The target is an SH2 domain-containing protein from Octopus bimaculoides, or possibly one domain of it.

Target sequence: MVDDYWKASDFNGPKEVSMKLLTALEESGAYMVRESENKVAPKTLLVYCAELKRTQKYQIFYEDTPKPKYYLKKGIEFSSLEELIYHYFYHSISNEYESKLLIPYTYVQNWEAVLEKCMQEEK

Starting nanobody, numbered sequentially along the chain: QVQLVESGGGLVQAGDSLRLSCAASGRNVIIIPVGWFRQAPGKERERVASIDVFFGITDYADSVKGRFTISRDNAKRTLYLQMNTLKPEDTAVYYCAAEDPYRRLYWGQGTQVTVSS

Predicted structure:
């Protein structure tokens, strides 16, 4: 059964707001997934790293031959985005600093107010 | 420290139903519920039902299959156990369990369920 847990991280707002929002939330491991114009890497993963006090950006690559696979780097591949998100809840993306996908940004308290403020600042 | 809070226990008659709930208390707590366990007097704690939050896969102890249903509300980060057709042998303290991103287990204080004949 497919759970829509990871869909809570979908972001459909302006691209430039995505980085500001996660950084302003300052919640360790808060993450979002947004669309990308790159067909080889059709989605972008953003996650706030409290250790670095900044948002890290990763490309999510997609290949459908011979079977669908999603990955941040070759050699660690998944059949679905949900499996990718599940894996990185428990395992750090980076060997150099702790970077796990701990909480979808929409589960962070007051995220809507922070988003509204970020949207106003872009005007 | 993470605190899990169970609720919904009580004293009921055989054949009755109860619904247990489990929620994390405290701010900025990252945990994933793993299931319900129970412990009757003089017995070892046993698994009753489990759920995978990410994939929705459930599993049940044979003694409760068809009578109990585990479910979740991801937005509230709450775990439920619907207990139907209760029997006296279901009498126990019921605990929920969760784990963090390091797979460390956390337990609630438990809620008493007593089923009289």
């Amino acid at each position: 059964m497919v759970d829509d847990y990871w869909k809570a991280s979908d972001f459909n707002g302006p691209k430039e707001v995505s980085m500001k929002l996660l950084t302003a939330l300052e919640e360790s491991g808060a993450y979002m997934v947004r669309e990308s114009e790159n067909k080889v890497a059709p989605k972008t993963l953003l996650v706030y790293c409290a250790e670095l006090k900044r948002t890290q950006k990763y490309q999510i690559f997609y290949e459908d031959t011979p079977k669908p696979k999603y990955y941040l780097k070759k050699g660690i591949e998944f059949s679905s985005l949900e499996e990718l998100i599940y894996h990185y809840f428990y395992h750090s993306i980076s060997n150099e600093y702790e970077s796990k996908l701990l909480i979808p940004y929409t589960y962070v308290q007051n995220w809507e107010a922070v988003l509204e403020k970020c949207m106003q600042e872009e005007k | 420290q993470v605190q899990l809070v169970e609720s919904g226990g009580g004293l009921v008659q055989a054949g009755d139903s109860l619904r247990l709930s489990c929620a994390a208390s405290g701010r900025n707590v990252i945990i994933i519920p793993v299931g319900w366990f129970r412990q009757a007097p003089g017995k070892e704690r046993e698994r009753v039902a489990s759920i995978d939050v990410f994939f929705g896969i459930t599993d049940y102890a044979d003694s409760v299959k068809g009578r109990f249903t585990i479910s979740r509300d991801n937005a509230k980060r709450t775990l439920y156990l619907q207990m139907n057709t209760l029997k006296p042998e279901d009498t126990a303290v019921y605990y929920c369990a969760a784990e963090d991103p390091y797979r460390r287990l956390y337990w609630g204080q438990g809620t008493q369920v007593t089923v009289s004949s």

All structures and effects on binding here are computed judgments of a predicted interface, not measurements.

The first candidate is Ile31→Val + Pro101→Glu. In CDR1, Ile31 has no lasting contact, while Pro101 in CDR3 rests on target Phe89 and Leu102 and hydrogen-bonds through its backbone to target Lys100. The pair is predicted to be advantageous and becomes the best design so far. Val31 stays clear of the target, and Glu101 trades the hydrogen bond for packing against Lys100. An acid beside that lysine may help, but neither mutation is isolated.

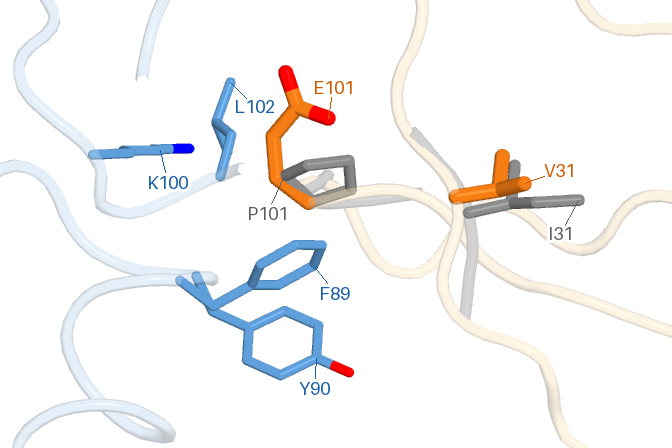
Pro101→Glu and Ile31→Val near target Phe89, Lys100 and Leu102, with old side chains gray, new ones orange and target residues blue. These views use one predicted model apiece and draw its polar contacts as dashes; the text counts only contacts that most of the models share.

Glu101→Asp shortens the acid lying against target Phe89, Lys100 and Leu102. By the model, this candidate is more likely to bind, and it is carried forward. Asp101 keeps the packing, regains the backbone hydrogen bond and forms a salt bridge with Lys100. These gains probably outweigh repulsion from nearby target Glu98.

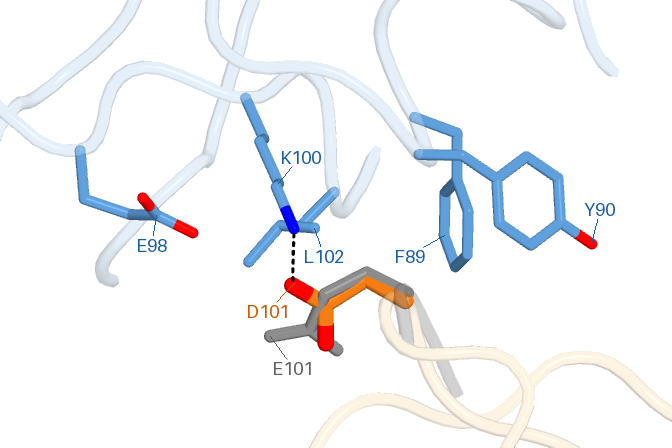
Glu101→Asp with target Phe89, Glu98, Lys100 and Leu102.

Ile32→Leu + Phe54→Leu alters two residues that contact target Tyr5 and Phe89, with Phe54 of CDR2 also reaching Tyr86. The predicted effect is severely damaging. Leu32 retains only Phe89, and Leu54 lies against target Trp6, Glu82, Glu83 and Tyr86. The leucines may fit this aromatic surface less closely, though either could be responsible.

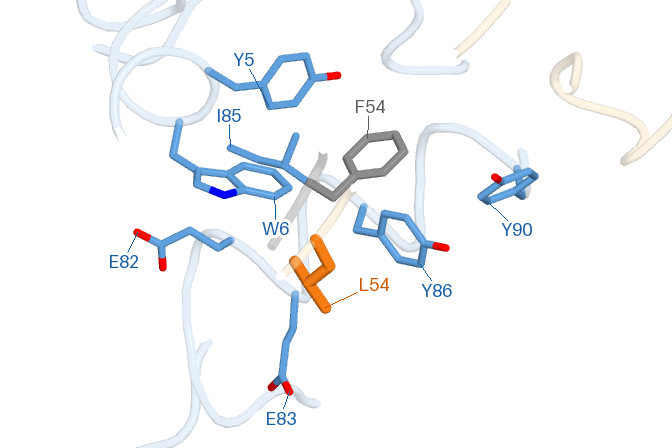
Phe54→Leu with target Trp6, Glu82, Glu83 and Tyr86.

In Ile32→Phe + Asp100→Glu + Tyr102→Arg, Ile32 again starts on target Tyr5 and Phe89. Binder Asp100 grazes target Phe89 and Tyr90, and binder Tyr102 hydrogen-bonds to target Glu98. The model finds binding far less likely and cannot place the nanobody reliably. Crowding at 32 is one possible cause among the three changes.

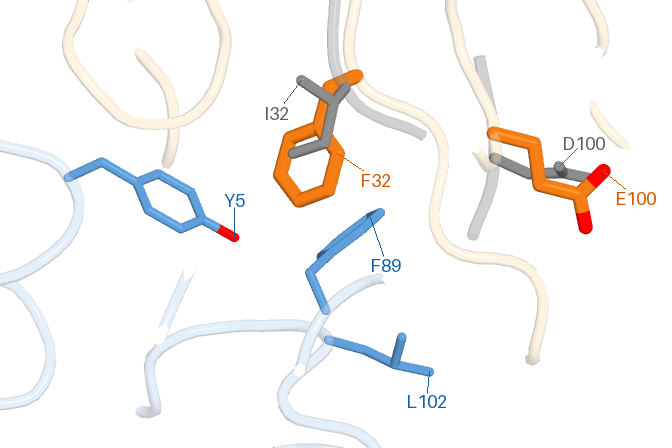
Ile32→Phe and Asp100→Glu, laid onto the earlier pose, with target Tyr5, Phe89 and Leu102.

Val53→Gly + Ile57→Arg changes CDR2, where Val53 contacts target Tyr5 and Ile57 has no regular partner. This is predicted to be damaging. The nanobody shifts, with Gly53 just brushing target Tyr86 and Arg57 still free. CDR1 gains contacts around target Ile103 and Tyr107, but these apparently do not repay losses such as binder Phe54 leaving target Phe89 and Phe55 leaving Tyr86.

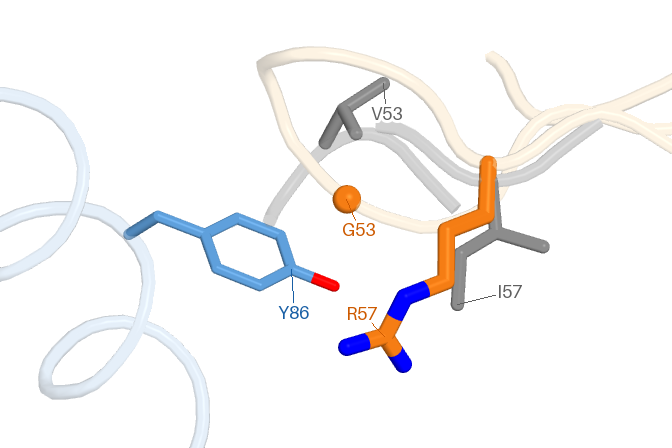
Val53→Gly and Ile57→Arg near target Tyr86, with the old binder laid onto the new pose.

Glu99→Leu + Asp100→Gln removes two CDR3 acids, the first hydrogen-bonded to target Tyr90 and the second only skimming Phe89 and Tyr90. Predicted binding becomes much less likely, and no dependable pose emerges. Leucine's inability to make that hydrogen bond may matter, although Gln100 could contribute.

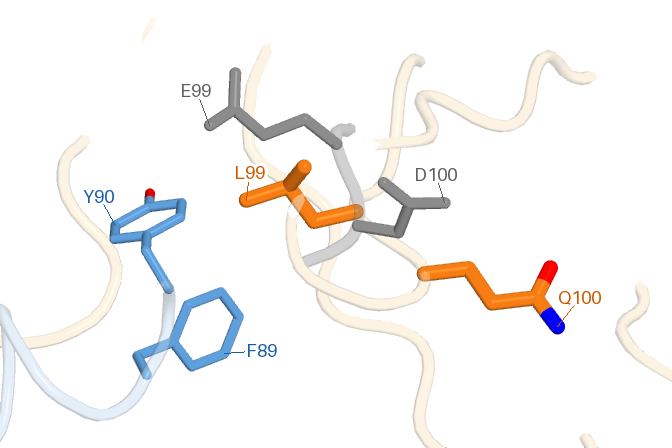
Glu99→Leu and Asp100→Gln with target Phe89 and Tyr90.

Arg103→Ser replaces a CDR3 residue that hydrogen-bonds to target Tyr86 and lies along Tyr90. The candidate is less likely to bind, by the model. Ser103 scarcely reaches Tyr90, so it seems too short to do either job.

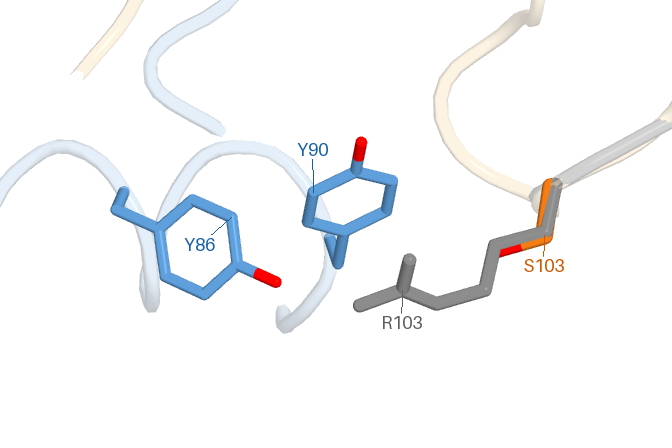
Arg103→Ser with target Tyr86 and Tyr90.

Phe55→Pro takes out the CDR2 ring that covers target Glu82, Glu83 and Tyr86. The model judges it damaging. Pro55 makes no lasting contact, and in the shifted pose binder Phe54 leaves target Tyr5 and Phe89. Losing the ring and constraining the loop backbone could both play a part.

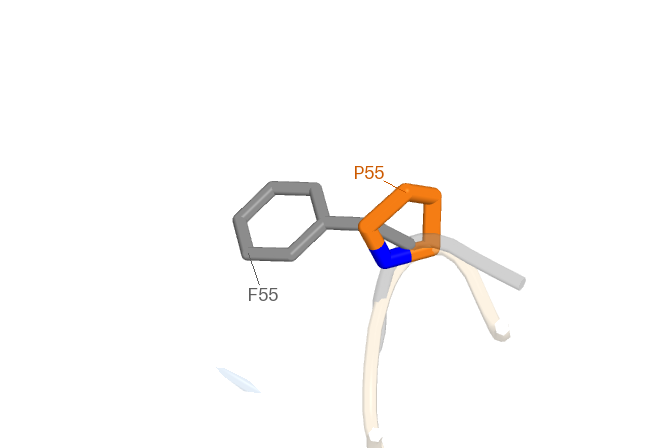
Phe55→Pro, with the old binder laid onto the new pose and no target residue near enough to draw.

Val53→Gly, this time alone, removes the side chain that touches target Tyr5. It is predicted to be strongly damaging. Gly53 contacts nothing consistently, though framework Asn74 picks up Tyr5. In this background the valine's packing appears important. The milder predicted loss with Arg57 present suggests that arginine compensates, in a way its contacts do not explain.

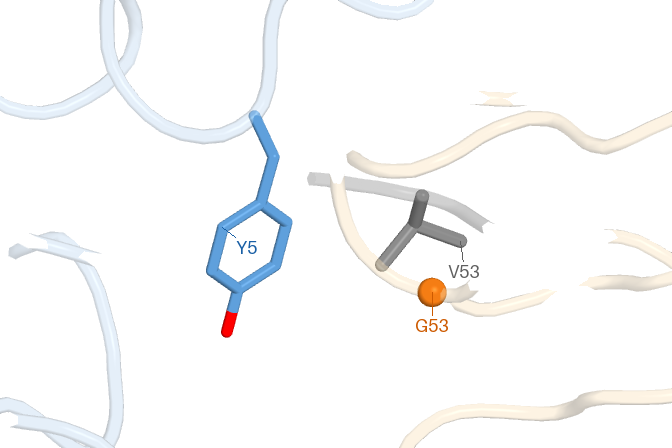
Val53→Gly with target Tyr5.

Val53→Gly + Ile57→Arg + Asp101→Pro combines the earlier CDR2 pair with the original proline. Beforehand, Val53 touches target Tyr5, Ile57 is free, and Asp101 sits on target Phe89 and Leu102, salt-bridged to Lys100 and close to Glu98. The combination is predicted to be advantageous and becomes the best design so far.

Pro101 gives up the salt bridge but keeps the backbone hydrogen bond and the packing on Phe89 and Leu102. Gly53 and Arg57 still offer little or no contact. The pose shifts, taking binder Phe54 off target Tyr5 and Phe89 and bringing binder Ile30 onto both, as well as Tyr107. Only the proline separates this candidate from the CDR2 pair, so it makes the difference in this background, perhaps by stiffening CDR3 or removing a negative charge near Glu98.

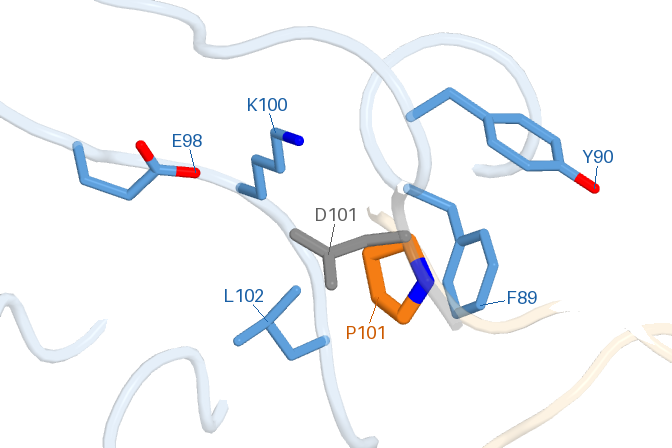
Asp101→Pro with target Phe89, Glu98, Lys100 and Leu102.

Asp100→Gln + Pro101→Met replaces the acid at the edge of target Phe89 and Tyr90, along with the proline that meets target Phe89, Lys100 and Leu102. By the model, binding is far less likely, and the placement is unreliable. Flexible methionine may fail to hold the loop's shape, but Gln100 cannot be ruled out.

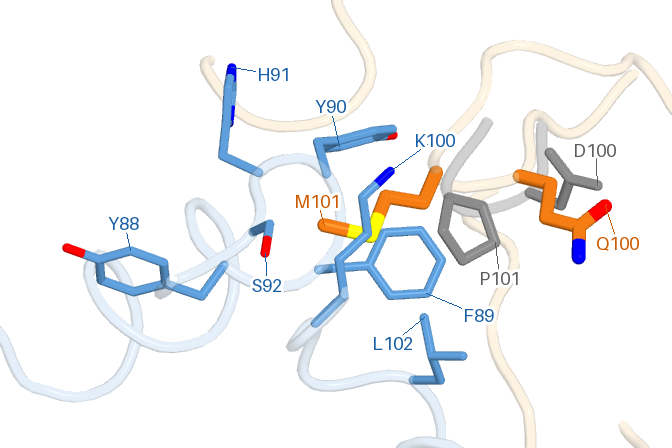
Pro101→Met and Asp100→Gln, laid onto the earlier pose, with target Phe89, Tyr90, Lys100 and Leu102.

Gly26→Ser + Gly53→Ser adds small side chains where CDR1 brushes target Met1 and Tyr107 and CDR2 brushes Tyr86. The prediction is severely damaging, with no trustworthy pose. Such light contacts explain little, though either glycine may allow a close approach or backbone turn that this design needs.

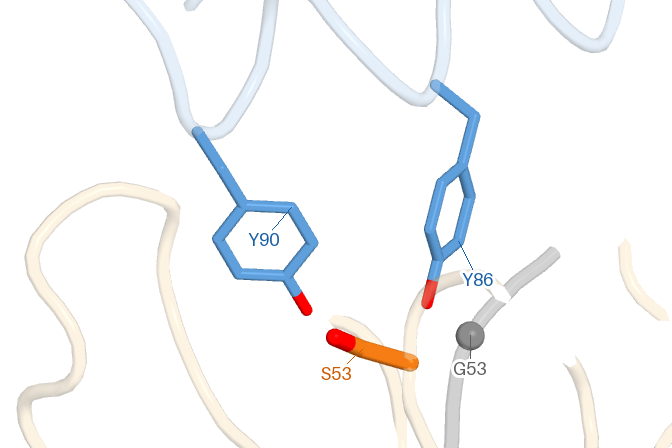
Gly53→Ser, laid onto the earlier pose, with target Tyr86 and Tyr90.

Ile30→Met + Phe54→Tyr + Arg103→Val touches all three binding loops. Ile30 sits among target Tyr5, Phe89, Ile103 and Tyr107, Phe54 against Trp6, Glu82, Glu83 and Tyr86, and Arg103 on Tyr90. The model rates this candidate much less likely to bind and settles on no convincing arrangement. Valine may lack reach at 103, as serine seemed to, but the three effects cannot be separated.

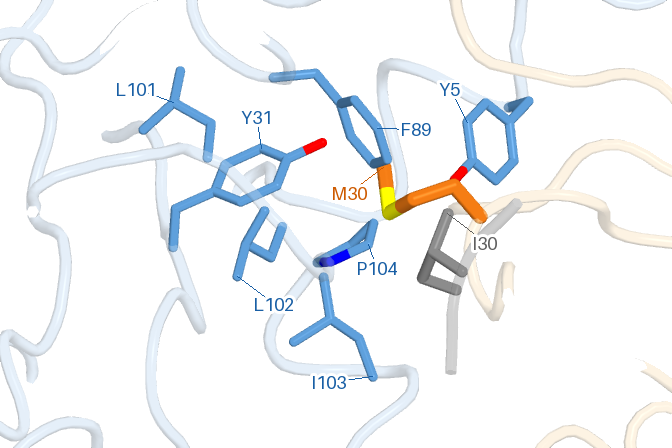
Ile30→Met with target Tyr5, Phe89 and Ile103.

Glu99→Ile changes a residue that both hydrogen-bonds to target Tyr90 and packs against it. This single mutation is predicted to be highly damaging, leaving the pose uncertain. Together with the Leu99 candidate, it suggests that a hydrophobic side chain cannot stand in for glutamate's polar contact.

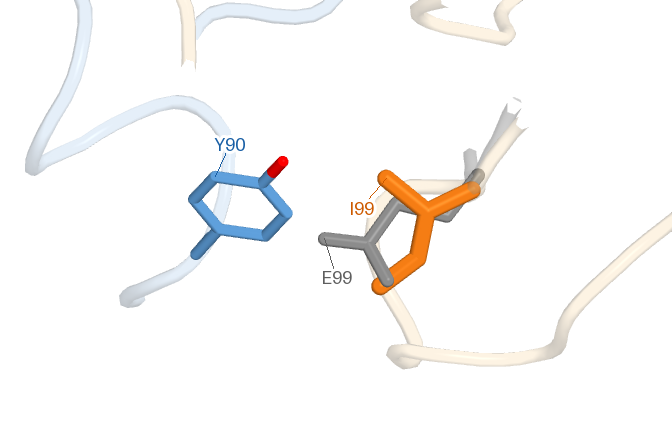
Glu99→Ile with target Tyr90.

Ile30→Phe + Val31→Ile + Pro33→Asp reworks CDR1. Ile30 contacts target Tyr5, Phe89, Ile103 and Tyr107, Val31 grazes Phe89, and Pro33 has no steady partner. Binding is far less likely in the model. The nanobody moves, leaving Phe30 and Asp33 out of contact while Ile31 takes up Tyr5 and Tyr107. Binder Ile32 also loses target Tyr86 and Tyr90, suggesting that the altered loop no longer matches the surface.

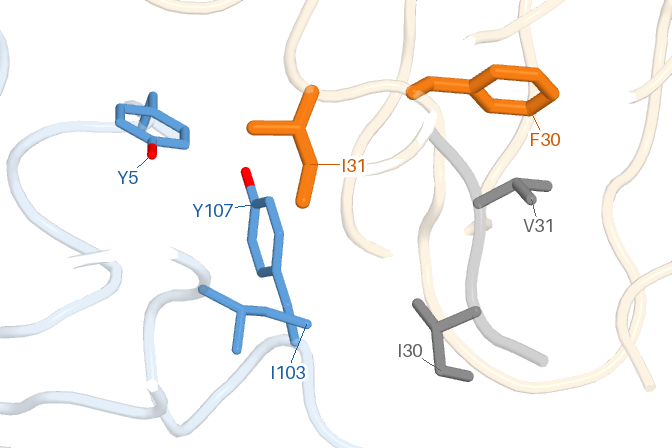
Ile30→Phe and Val31→Ile with target Tyr5, Ile103 and Tyr107, the old binder laid onto the new pose.

Gly53→Met puts a long side chain where the binder only just meets target Tyr86. The model calls it strongly damaging. Met53 reaches target Phe89, but binder Ile30 loses Tyr5 and Tyr107, and Ile32 loses Tyr90. The added bulk probably displaces more useful packing than it supplies.

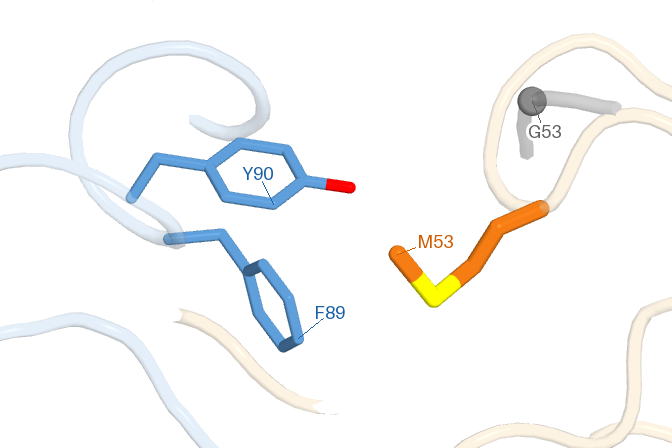
Gly53→Met with target Phe89 and Tyr90, the old binder laid onto the new pose.

Ile32→Trp enlarges the residue set against target Tyr86, Phe89 and Tyr90. This candidate is much less likely to bind, by the model. Trp32 keeps only Phe89, and the shifted pose pulls binder Ile30 off target Tyr5, Phe89 and Ile103, despite a new salt bridge from binder Arg27 to target Glu27. The site seems to need isoleucine's particular shape, since the leucine and phenylalanine candidates also fare poorly, albeit with other mutations present.

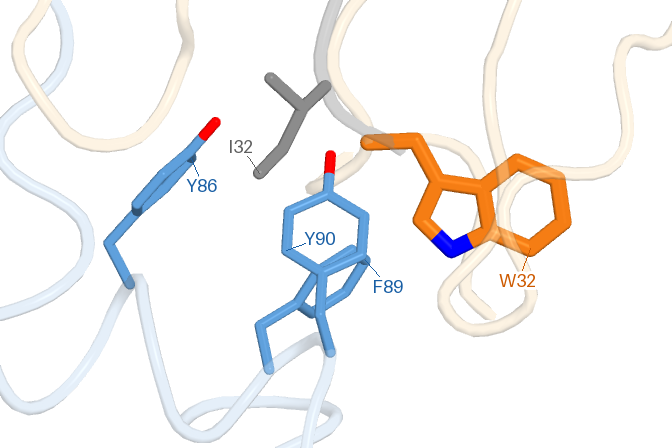
Ile32→Trp with target Tyr86, Phe89 and Tyr90.

The best design overall is the tenth candidate, which differs from the start by Ile31→Val + Val53→Gly + Ile57→Arg, with Pro101 restored. By the model, it is far more likely to bind than the starting nanobody, and its interface is predicted with confidence.

Final sequence: QVQLVESGGGLVQAGDSLRLSCAASGRNVIVIPVGWFRQAPGKERERVASIDGFFGRTDYADSVKGRFTISRDNAKRTLYLQMNTLKPEDTAVYYCAAEDPYRRLYWGQGTQVTVSS

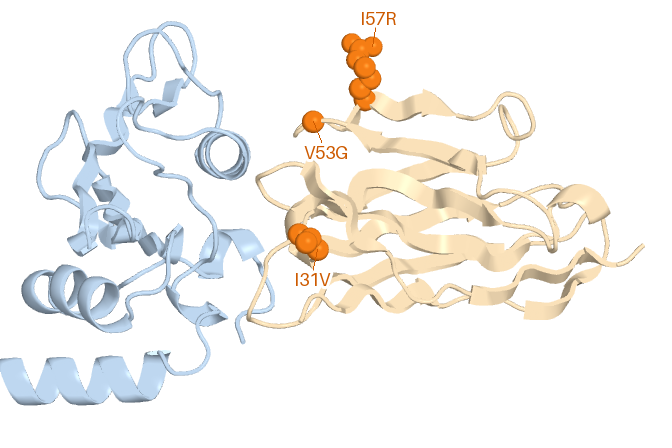
The final complex, with the target pale blue, the binder pale orange and side chains that differ from the start as orange spheres.

The predictions favor close hydrophobic packing on the target's aromatic surface. Binder Ile30 fits among target Tyr5, Phe89, Ile103 and Tyr107, and Ile32 against Tyr86, Phe89 and Tyr90. The rings of binder Phe54 and Phe55 cover the area around target Glu83, with Phe54 extending to Trp6 and Tyr86. In CDR3, the predictions favor Glu99 as a hydrogen-bond partner for target Tyr90, the long Arg103 beside that same ring, and Pro101 on target Phe89 and Leu102 with its backbone bonded to Lys100. Binder Tyr102 also hydrogen-bonds to target Glu98, though it is never tested alone.

The model disfavors bulk at binder positions 32 and 53, a hydrophobic residue at 99, proline at 55 and a short side chain at 103. Gly53, Arg57 and Pro101 are best kept together, because the glycine is predicted to be advantageous only in that combination. The final mutations make little direct contact and appear to help by changing how the existing side chains meet the target.